# Nanobody Substitutions Against a DUF5082 Family Protein

The target is a DUF5082 family protein from *Enterococcus faecalis*, and the binder is a nanobody; each chain is numbered sequentially.

Target sequence: MDQKIRELEKAIRELSREILSIHQLKSTVSSQLKSISGSNFKGTRRNKYNEKVRKVDSDLSKYATKNQENLQTFQRKLSNLQEEAQREAMTISSLNSQISALLSIAMSLDS

Starting nanobody, the first baseline: EVQLVESGGGLVQTGGSLRLSCTASGSISGFFEMGWYRQVPGTQYELVAGITWNNFAFYEDSVKGRFTISRDNAKNTLYLQMNSLKPEDTGMYYCAGILADDDDLSWGQGTQVTVSS

Predicted structure:
């Protein structure tokens, strides 16, 4: 259980880093789009370039959304694993109490 | 538009400590994720540390164990505690954040950190 929790926490950290990296790339692409908009560009080649930049920006947005959804899913899975681990800890505590009671009884019977 | 303003930079000797602050004009609880970036002159921006909306923190390997990211929603502030500073930590430090369903990363204007030998 603790191993699964540690592995999932590691995955969440890596995904969180990826999301920030994607948005850093989007900042770069957005700066390119603003630069294009701020100049008097004409011609078919310039229009094809602008379309490619907009497609990259759109693809980054979709990838960012997908990764944010995945992070939320991983966070829910972590919460479920932590609840399961807590239930297991309570079971072990109950068993330890029963073992202690049985040992007490056994000791008094030997006496 | 939410504005981010960094403070707390300065000149410090190797081994010293600094605490950077980033205050938002809006609520920082609305950010899906926030982070600190740094830029050493002549290089690309480097993500140093990040924190999720539910306080799950992560760090670049070069700062792990020395830096701590945190946020205080009541004070509307993101922090970066920097300990055991090295000359290679010198750079301009930027606070950044992602609002839910926002295509743009919000950036501050930066605060200078200089670590001398």
């Amino acid at each position: 259980m603790d191993q699964k929790i540690r592995e999932l926490e590691k995955a969440i950290r890596e995904l969180s880093r990826e999301i920030l990296s994607i948005h850093q790339l989007k900042s770069t692409v957005s700066s390119q789009l603003k630069s294009i908009s701020g100049s008097n560009f004409k011609g078919t080649r310039r229009n094809k370039y602008n379309e490619k930049v907009r497609k990259v920006d759109s693809d980054l947005s979709k990838y960012a959304t997908k990764n944010q959804e995945n992070l939320q899913t991983f966070q829910r899975k972590l919460s479920n694993l932590q609840e399961e681990a807590q239930r297991e800890a309570m079971t072990i505590s109950s068993l330890n109490s029963q073992i202690s009671a049985l040992l007490s009884i056994a000791m008094s019977l030997d006496s | 538009e939410v504005q981010l303003v960094e403070s707390g930079g300065g000149l410090v000797q190797t081994g010293g400590s600094l605490r950077l602050s980033c205050t938002a004009s809006g609520s920082i609880s609305g950010f899906f994720e926030m982070g600190w970036y740094r830029q050493v002159p002549g290089t690309q921006y480097e993500l140093v540390a990040g924190i999720t909306w539910n306080n799950f923190a992560f760090y670049e390997d070069s700062v792990k164990g020395r830096f701590t990211i945190s946020r205080d929603n009541a004070k509307n502030t993101l922090y970066l505690q920097m300990n055991s500073l090295k000359p290679e930590d010198t750079g301009m430090y930027y606070c950044a954040g992602i609002l839910a369903d926002d295509d743009d990363l919000s950036w501050g204007q930066g605060t200078q950190v200089t670590v001398s030998s």

The structures and effects described here are all computed by a structure prediction model, and real binding may differ.

## F32I

Introduce F32I and what you get is a predicted decline in binding. In the baseline, Phe32 in CDR1 lies against the target's Gln68, Leu71 and Gln72. With Ile32 the model settles on no dependable arrangement, so the new contacts cannot be read. One inference is that the smaller side chain, lacking an aromatic ring, fills less of this patch when nothing around it changes. The baseline keeps Phe32.

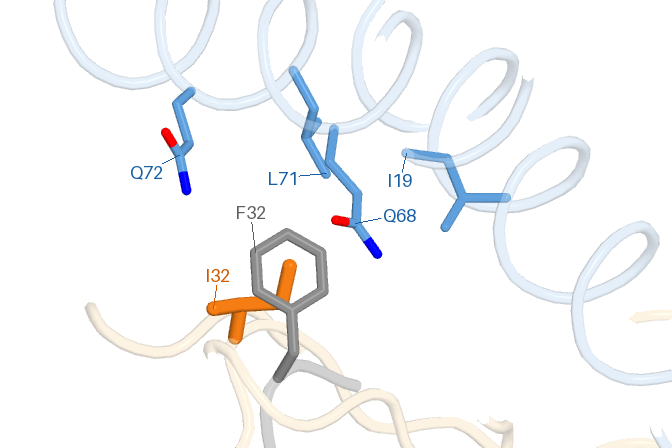
Close-up of F32I, with the old side chain in gray, the new one in orange and the target's Ile19, Gln68, Leu71 and Gln72 in blue. Only one of the repeated predictions is pictured each time, with dashes for its possible hydrogen bonds; the text goes by what most predictions agree on, which may be fewer bonds.

## F32I, E33L and D103P

The variant combining F32I, E33L and D103P shows better predicted binding. Ile32 now rests on the target's Leu71 and Gln72. Beside it in CDR1, Glu33 touched Ser16 and Leu20; Leu33 touches both and adds Ile19. In CDR3, Asp103 had a salt bridge with Lys26 and a hydrogen bond to Ser61, whereas Pro103 makes only slight contact with His23, Thr65 and Gln68. A likely contribution is that uncharged Leu33 suits Ile19 and Leu20 better than an acid does, though the three changes are not separated. All three join the baseline.

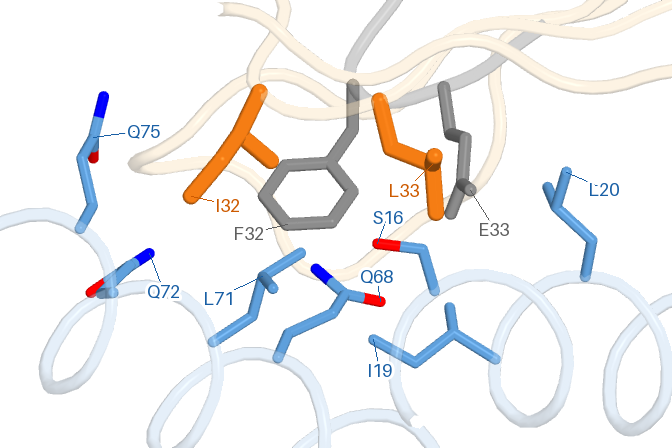
Close-up of F32I and E33L with the target's Ser16, Ile19, Leu20, Gln68, Leu71, Gln72 and Gln75.

## D102E

Change: D102E. Predicted effect on the binder's hold on the target: neither tighter nor looser. Asp102 in CDR3 only grazes the target's Gln68, while Glu102 forms a hydrogen bond to Gln68 through its backbone. The substitution preserves the negative charge, and the new bond does not involve the side chain, which may be why so little changes. The baseline keeps Asp102.

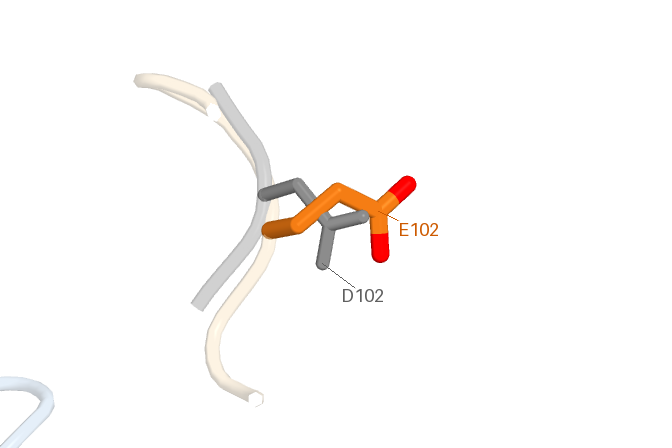
Close-up of D102E; no target residue is close enough to be drawn.

## I32K, Y59R and D101E

When I32K, Y59R and D101E are introduced together, the complex with the target is predicted to be weaker. Ile32 sits on the target's Leu71 and Gln72; Lys32 keeps only light contact with Gln72 and Gln75. In CDR2, Tyr59 loses its backbone hydrogen bond to Arg17 on becoming Arg59. In CDR3, residue 101 has little contact before the change and none that lasts after it. A charged lysine is probably a poor partner for Leu71, but the shares of the three changes are unknown. None is carried forward.

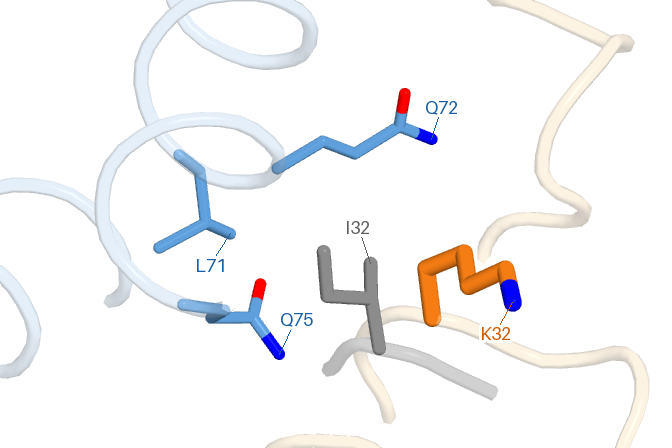
Close-up of I32K with the target's Leu71, Gln72 and Gln75.

## F56I

The F56I variant is set against the baseline, and its predicted binding to the target is found to be superior. Phe56 in CDR2 touches only the target's Glu9 in the current baseline. Ile56 reaches Glu9, Ile12 and Arg13. The compact aliphatic side chain may simply fit better beside Ile12 than the larger aromatic ring. Ile56 joins the baseline.

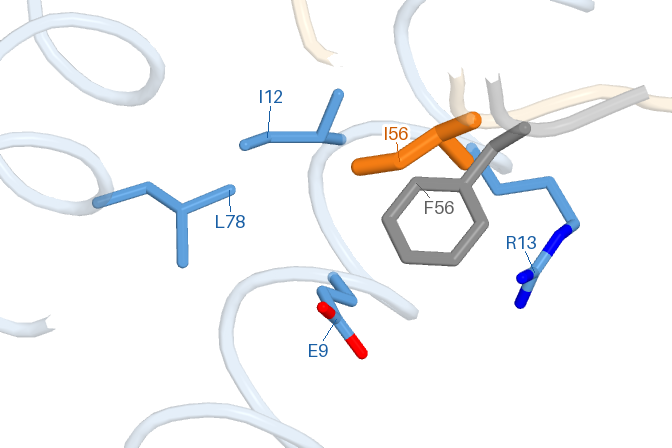
Close-up of F56I with the target's Glu9, Ile12, Arg13 and Leu78.

## N54L, A100L and L105M

Introduce N54L, A100L and L105M and what you get is no predicted shift in binding. In CDR2, Asn54 rests on the target's Gln75 and Leu78; Leu54 retains both, adds Ser79 and forms a backbone hydrogen bond to Gln75. In CDR3, Ala100 hardly meets Gln72, while Leu100 lies against Gln68, Glu69 and Gln72. Residue 105 stays on His23 as either Leu or Met. Meanwhile, the binder's Tyr37 loses contact with Gln24, and Gln44 and Tyr45 lose theirs with Thr28 and Ser27. Those losses may offset the gains. The baseline is unchanged.

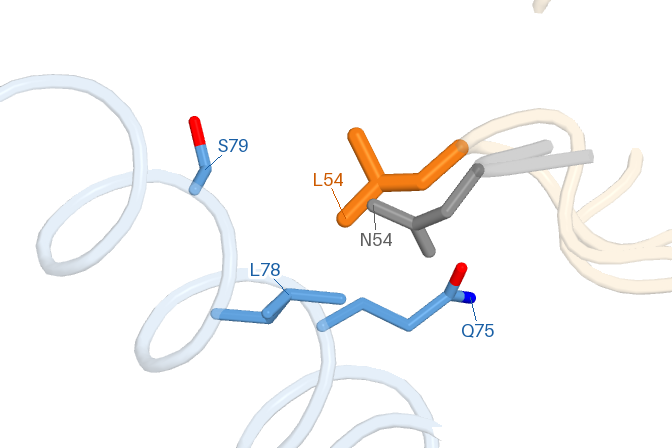
Close-up of N54L with the target's Gln75, Leu78 and Ser79.

## A57K, F58H, L99K and L105M

The variant carrying A57K, F58H, L99K and L105M shows better predicted binding. In CDR2, Phe58 touches the target's Arg13, Ser16, Arg17 and Leu20. The side chain of His58 hydrogen-bonds to the backbone of Arg13 and to Ser16, and still touches Arg13, Arg17 and Leu20. Residue 57 keeps its backbone hydrogen bond to Arg13, and Met105 stays on His23. Lys99 in CDR3 gains a backbone hydrogen bond to Gln68. Polar His58 plausibly suits this mixed patch better than Phe58, but no single change can be credited. All four join the baseline.

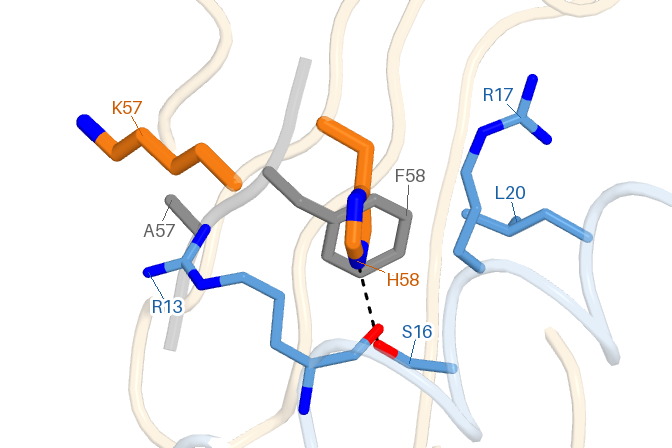
Close-up of A57K and F58H with the target's Arg13, Ser16, Arg17 and Leu20.

## G50V

Change: G50V. Predicted effect on the binder's hold on the target: looser. Gly50 in CDR2 only brushes the target's Leu20, whereas Val50 sits firmly against it. Elsewhere, the side chain of Tyr37 loses its hydrogen bond to the backbone of Leu20 and its contact with Gln24. The added bulk may crowd a spot where glycine leaves room for its neighbors. The baseline keeps Gly50.

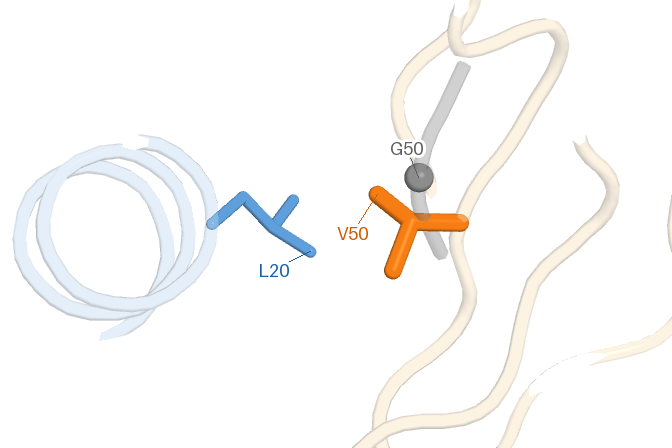
Close-up of G50V with the target's Leu20.

## G50T, T52G, I56G and I98L

When G50T, T52G, I56G and I98L are introduced, the complex with the target is predicted to be much weaker. In the baseline, Gly50 and Thr52 in CDR2 make only passing contact, but Ile56 covers the target's Glu9, Ile12 and Arg13, and Ile98 in CDR3 meets Ile19, His23 and Gln68. The model gives no reliable placement for the variant. Gly56 has no side chain to cover Ile12, a probable part of the loss, although four changes are mixed here. The baseline stands.

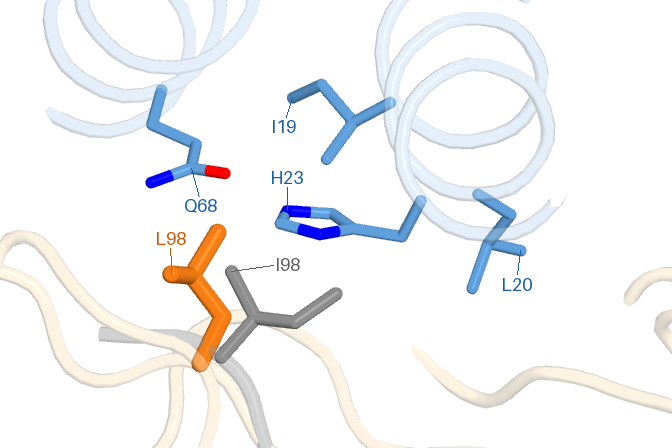
Close-up of I98L, laid onto the earlier design's pose, with the target's Ile19, Leu20, His23 and Gln68.

## I32V, L33H, K57R and D102Y

The variant with I32V, L33H, K57R and D102Y is set against the baseline, and its predicted binding to the target is found to be far inferior. Ile32 touches the target's Gln68 and Leu71, and Leu33 touches Ser16, Ile19 and Leu20. Lys57 and Asp102 offer backbone hydrogen bonds to Arg13 and Gln68. No trustworthy pose emerges for the variant. Polar His33 is likely a weaker match than Leu33 for Ile19 and Leu20, but the blame cannot be divided. The baseline is retained.

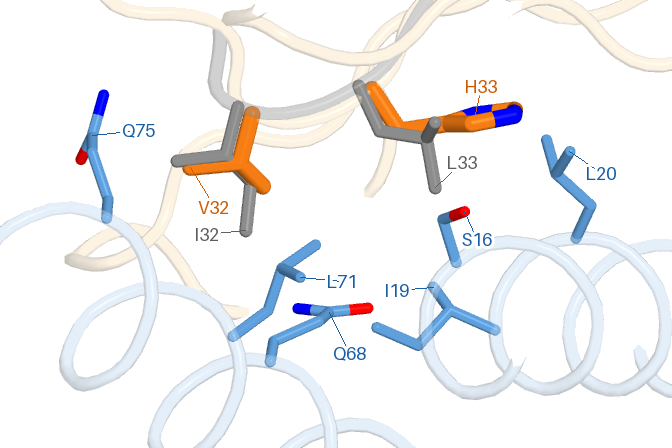
Close-up of I32V and L33H, laid onto the earlier design's pose, with the target's Ser16, Ile19, Leu20, Gln68, Leu71 and Gln75.

## W53S, N54L and P103V

Introduce W53S, N54L and P103V and what you get is no predicted shift in binding. In CDR2, Trp53 spans the target's Ile12, Leu71 and Gln75; Ser53 has only a hydrogen bond to Gln75. Residue 54 moves from Leu78 to Gln75. In CDR3, Pro103 rests on Ser61, while Val103 lightly meets His23, Lys26 and Ser61. Leu33 gains Leu71 and Tyr37 gains Leu20, which may compensate for the lost tryptophan surface. The baseline is unchanged.

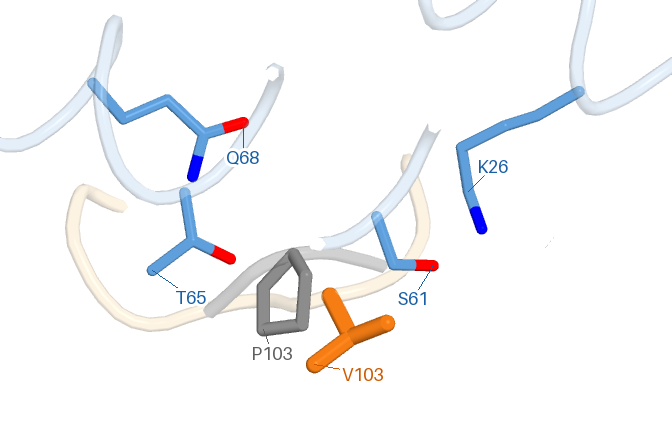
Close-up of P103V with the target's Lys26, Ser61, Thr65 and Gln68.

## A100L

The A100L variant shows poorer predicted binding. Ala100 in CDR3 touches the target's Gln72, and Leu100 extends that contact to Gln68 and Glu69. Yet Trp53 loses Ile12 and Leu71, and Ile98 loses Ile19. The larger side chain may gain its own contacts at its neighbors' expense. In the earlier baseline, the same change alongside N54L and L105M was neutral, so its cost may depend on the surroundings. Ala100 stays.

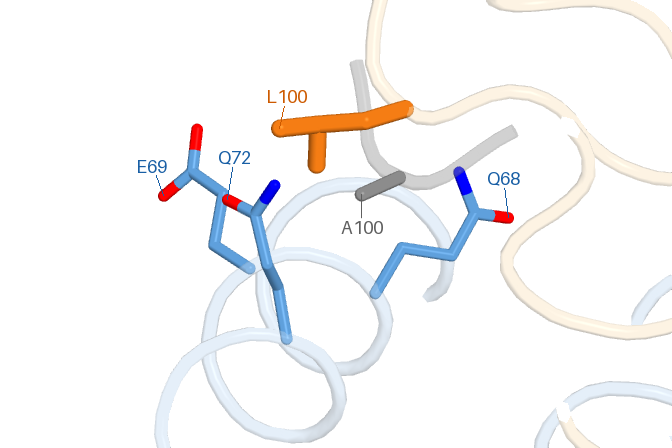
Close-up of A100L with the target's Gln68, Glu69 and Gln72.

## N54Y, I56H and K57W

Change: N54Y, I56H and K57W, all in CDR2. Predicted effect on the binder's hold on the target: much looser. Asn54 touches the target's Leu78; Tyr54 touches Gln75 and Ser79 instead. His56 gains a hydrogen bond to Glu9 but gives up Ile12 and Arg13. Trp57 loses the backbone hydrogen bond to Arg13. Replacing aliphatic Ile56 with a polar side chain probably costs the fit to Ile12, though the three effects are not isolated. The baseline stays as it was.

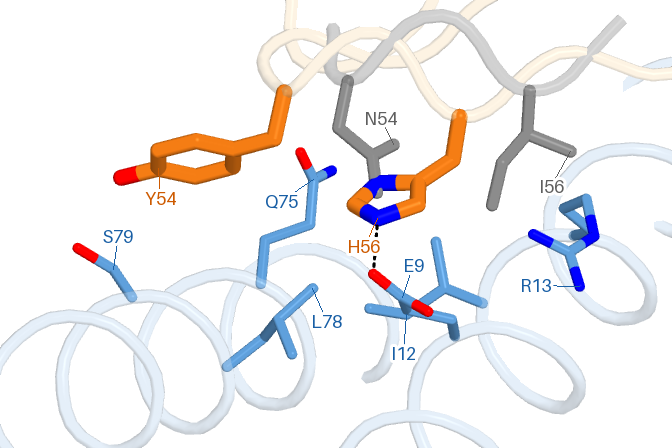
Close-up of N54Y and I56H with the target's Glu9, Ile12, Arg13, Gln75, Leu78 and Ser79.

## I32L, N54Q, I56F and A100V

When I32L, N54Q, I56F and A100V are introduced, the complex with the target is predicted to be much weaker. The baseline has Ile32 on the target's Gln68 and Leu71, Asn54 on Leu78, Ile56 on Glu9, Ile12 and Arg13, and Ala100 on Gln72. The model offers no dependable pose in which to trace replacements. Bulkier Phe56 may again fit less well than isoleucine, but the other changes could matter as much. None is kept.

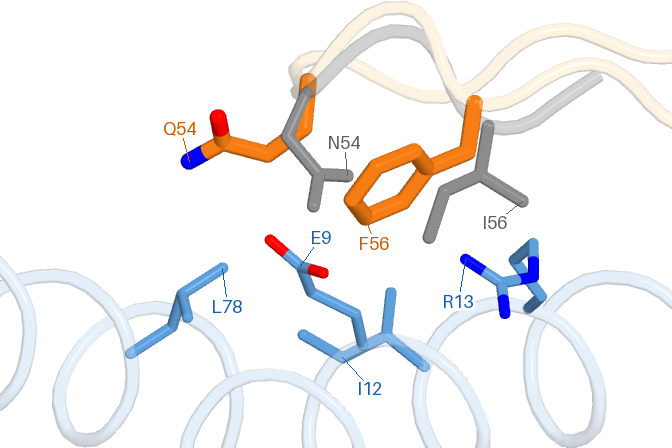
Close-up of N54Q and I56F with the target's Glu9, Ile12, Arg13 and Leu78.

## W53S

The W53S variant is set against the baseline, and its predicted binding to the target is found to be indistinguishable. Trp53 covers the target's Ile12, Leu71 and Gln75, while Ser53 keeps only Gln75, through a hydrogen bond. Leu33 gains Leu71 and Tyr37 gains Leu20, but His58 loses Leu20. The new polar bond and shifted neighbors may balance the lost aromatic surface. The baseline keeps Trp53.

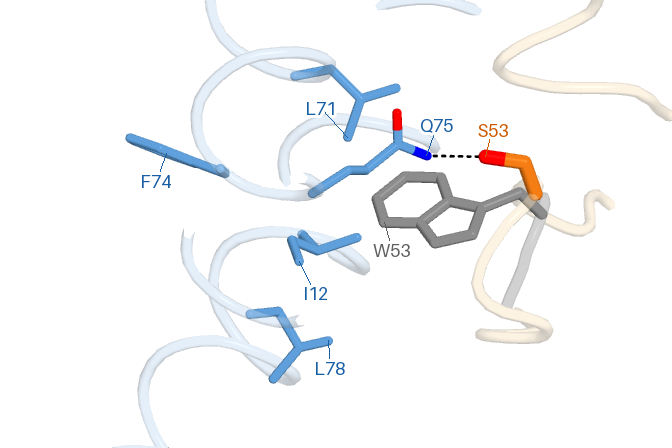
Close-up of W53S with the target's Ile12, Leu71, Phe74, Gln75 and Leu78.

## I32M

Introduce I32M and what you get is a predicted decline in binding. Met32 touches the target's Gln68 and Leu71, just as Ile32 does, so its own contacts do not explain the result. The losses lie elsewhere: His58 leaves Leu20, Ile98 leaves Ile19, and Lys99 loses its backbone hydrogen bond to Gln68. Methionine's longer, more flexible side chain may disturb this arrangement. Ile32 stays.

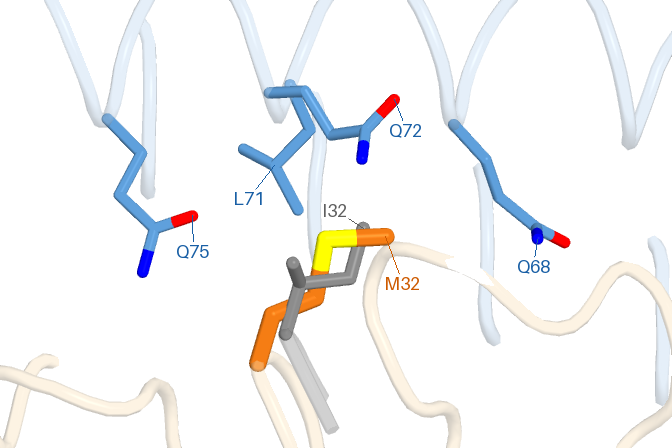
Close-up of I32M with the target's Gln68, Leu71, Gln72 and Gln75.

## The Final Design

The best design is the baseline set by A57K, F58H, L99K and L105M, which also carries F32I, E33L, D103P and F56I. Its predicted binding is far better than the starting nanobody's, and confidence in its modelled interface is moderate.

Final nanobody: EVQLVESGGGLVQTGGSLRLSCTASGSISGFILMGWYRQVPGTQYELVAGITWNNIKHYEDSVKGRFTISRDNAKNTLYLQMNSLKPEDTGMYYCAGIKADDPDMSWGQGTQVTVSS

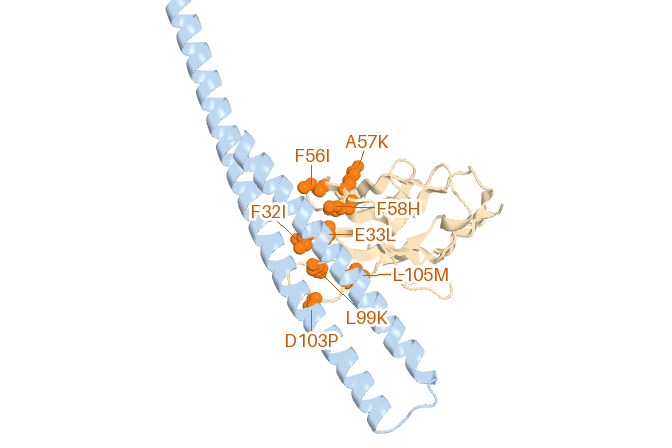
The whole final complex, with the target in pale blue, the binder in pale orange and the side chains that differ from the start as orange spheres.

## What This Target Wants from a Binder

The target presents a helical surface where Ile12, Ile19, Leu20 and Leu71 sit among polar and charged residues. The predictions favor aliphatic side chains over the greasy spots: Ile56 by Ile12, Leu33 by Ile19 and Leu20, and Ile32 by Leu71. Position 56 has the clearest support, since F56I helps alone. Position 32 depends on context: F32I hurts alone but belongs to an improved combination, after which methionine is worse. The case against glutamate or histidine at 33 rests on combined changes.

Near Arg13 and Ser16, His58 offers useful polar contacts, though its benefit is not separated from that of A57K, L99K and L105M. The framework also contributes: the side chain of Tyr37 hydrogen-bonds to the backbone of Leu20, and Leu47 touches Leu20.

Small residues are favored at two positions. Valine at 50 and leucine at 100 each weaken the final design's predicted binding, despite adding contacts of their own. Position 53 is more forgiving, accepting tryptophan or serine, and position 102 tolerated glutamate in an earlier baseline.

What to avoid, then, is charge against Leu71, bulk at 50 or 100, and loss of the aliphatic side chain at 56. A new contact is worth having only if its neighbors keep theirs.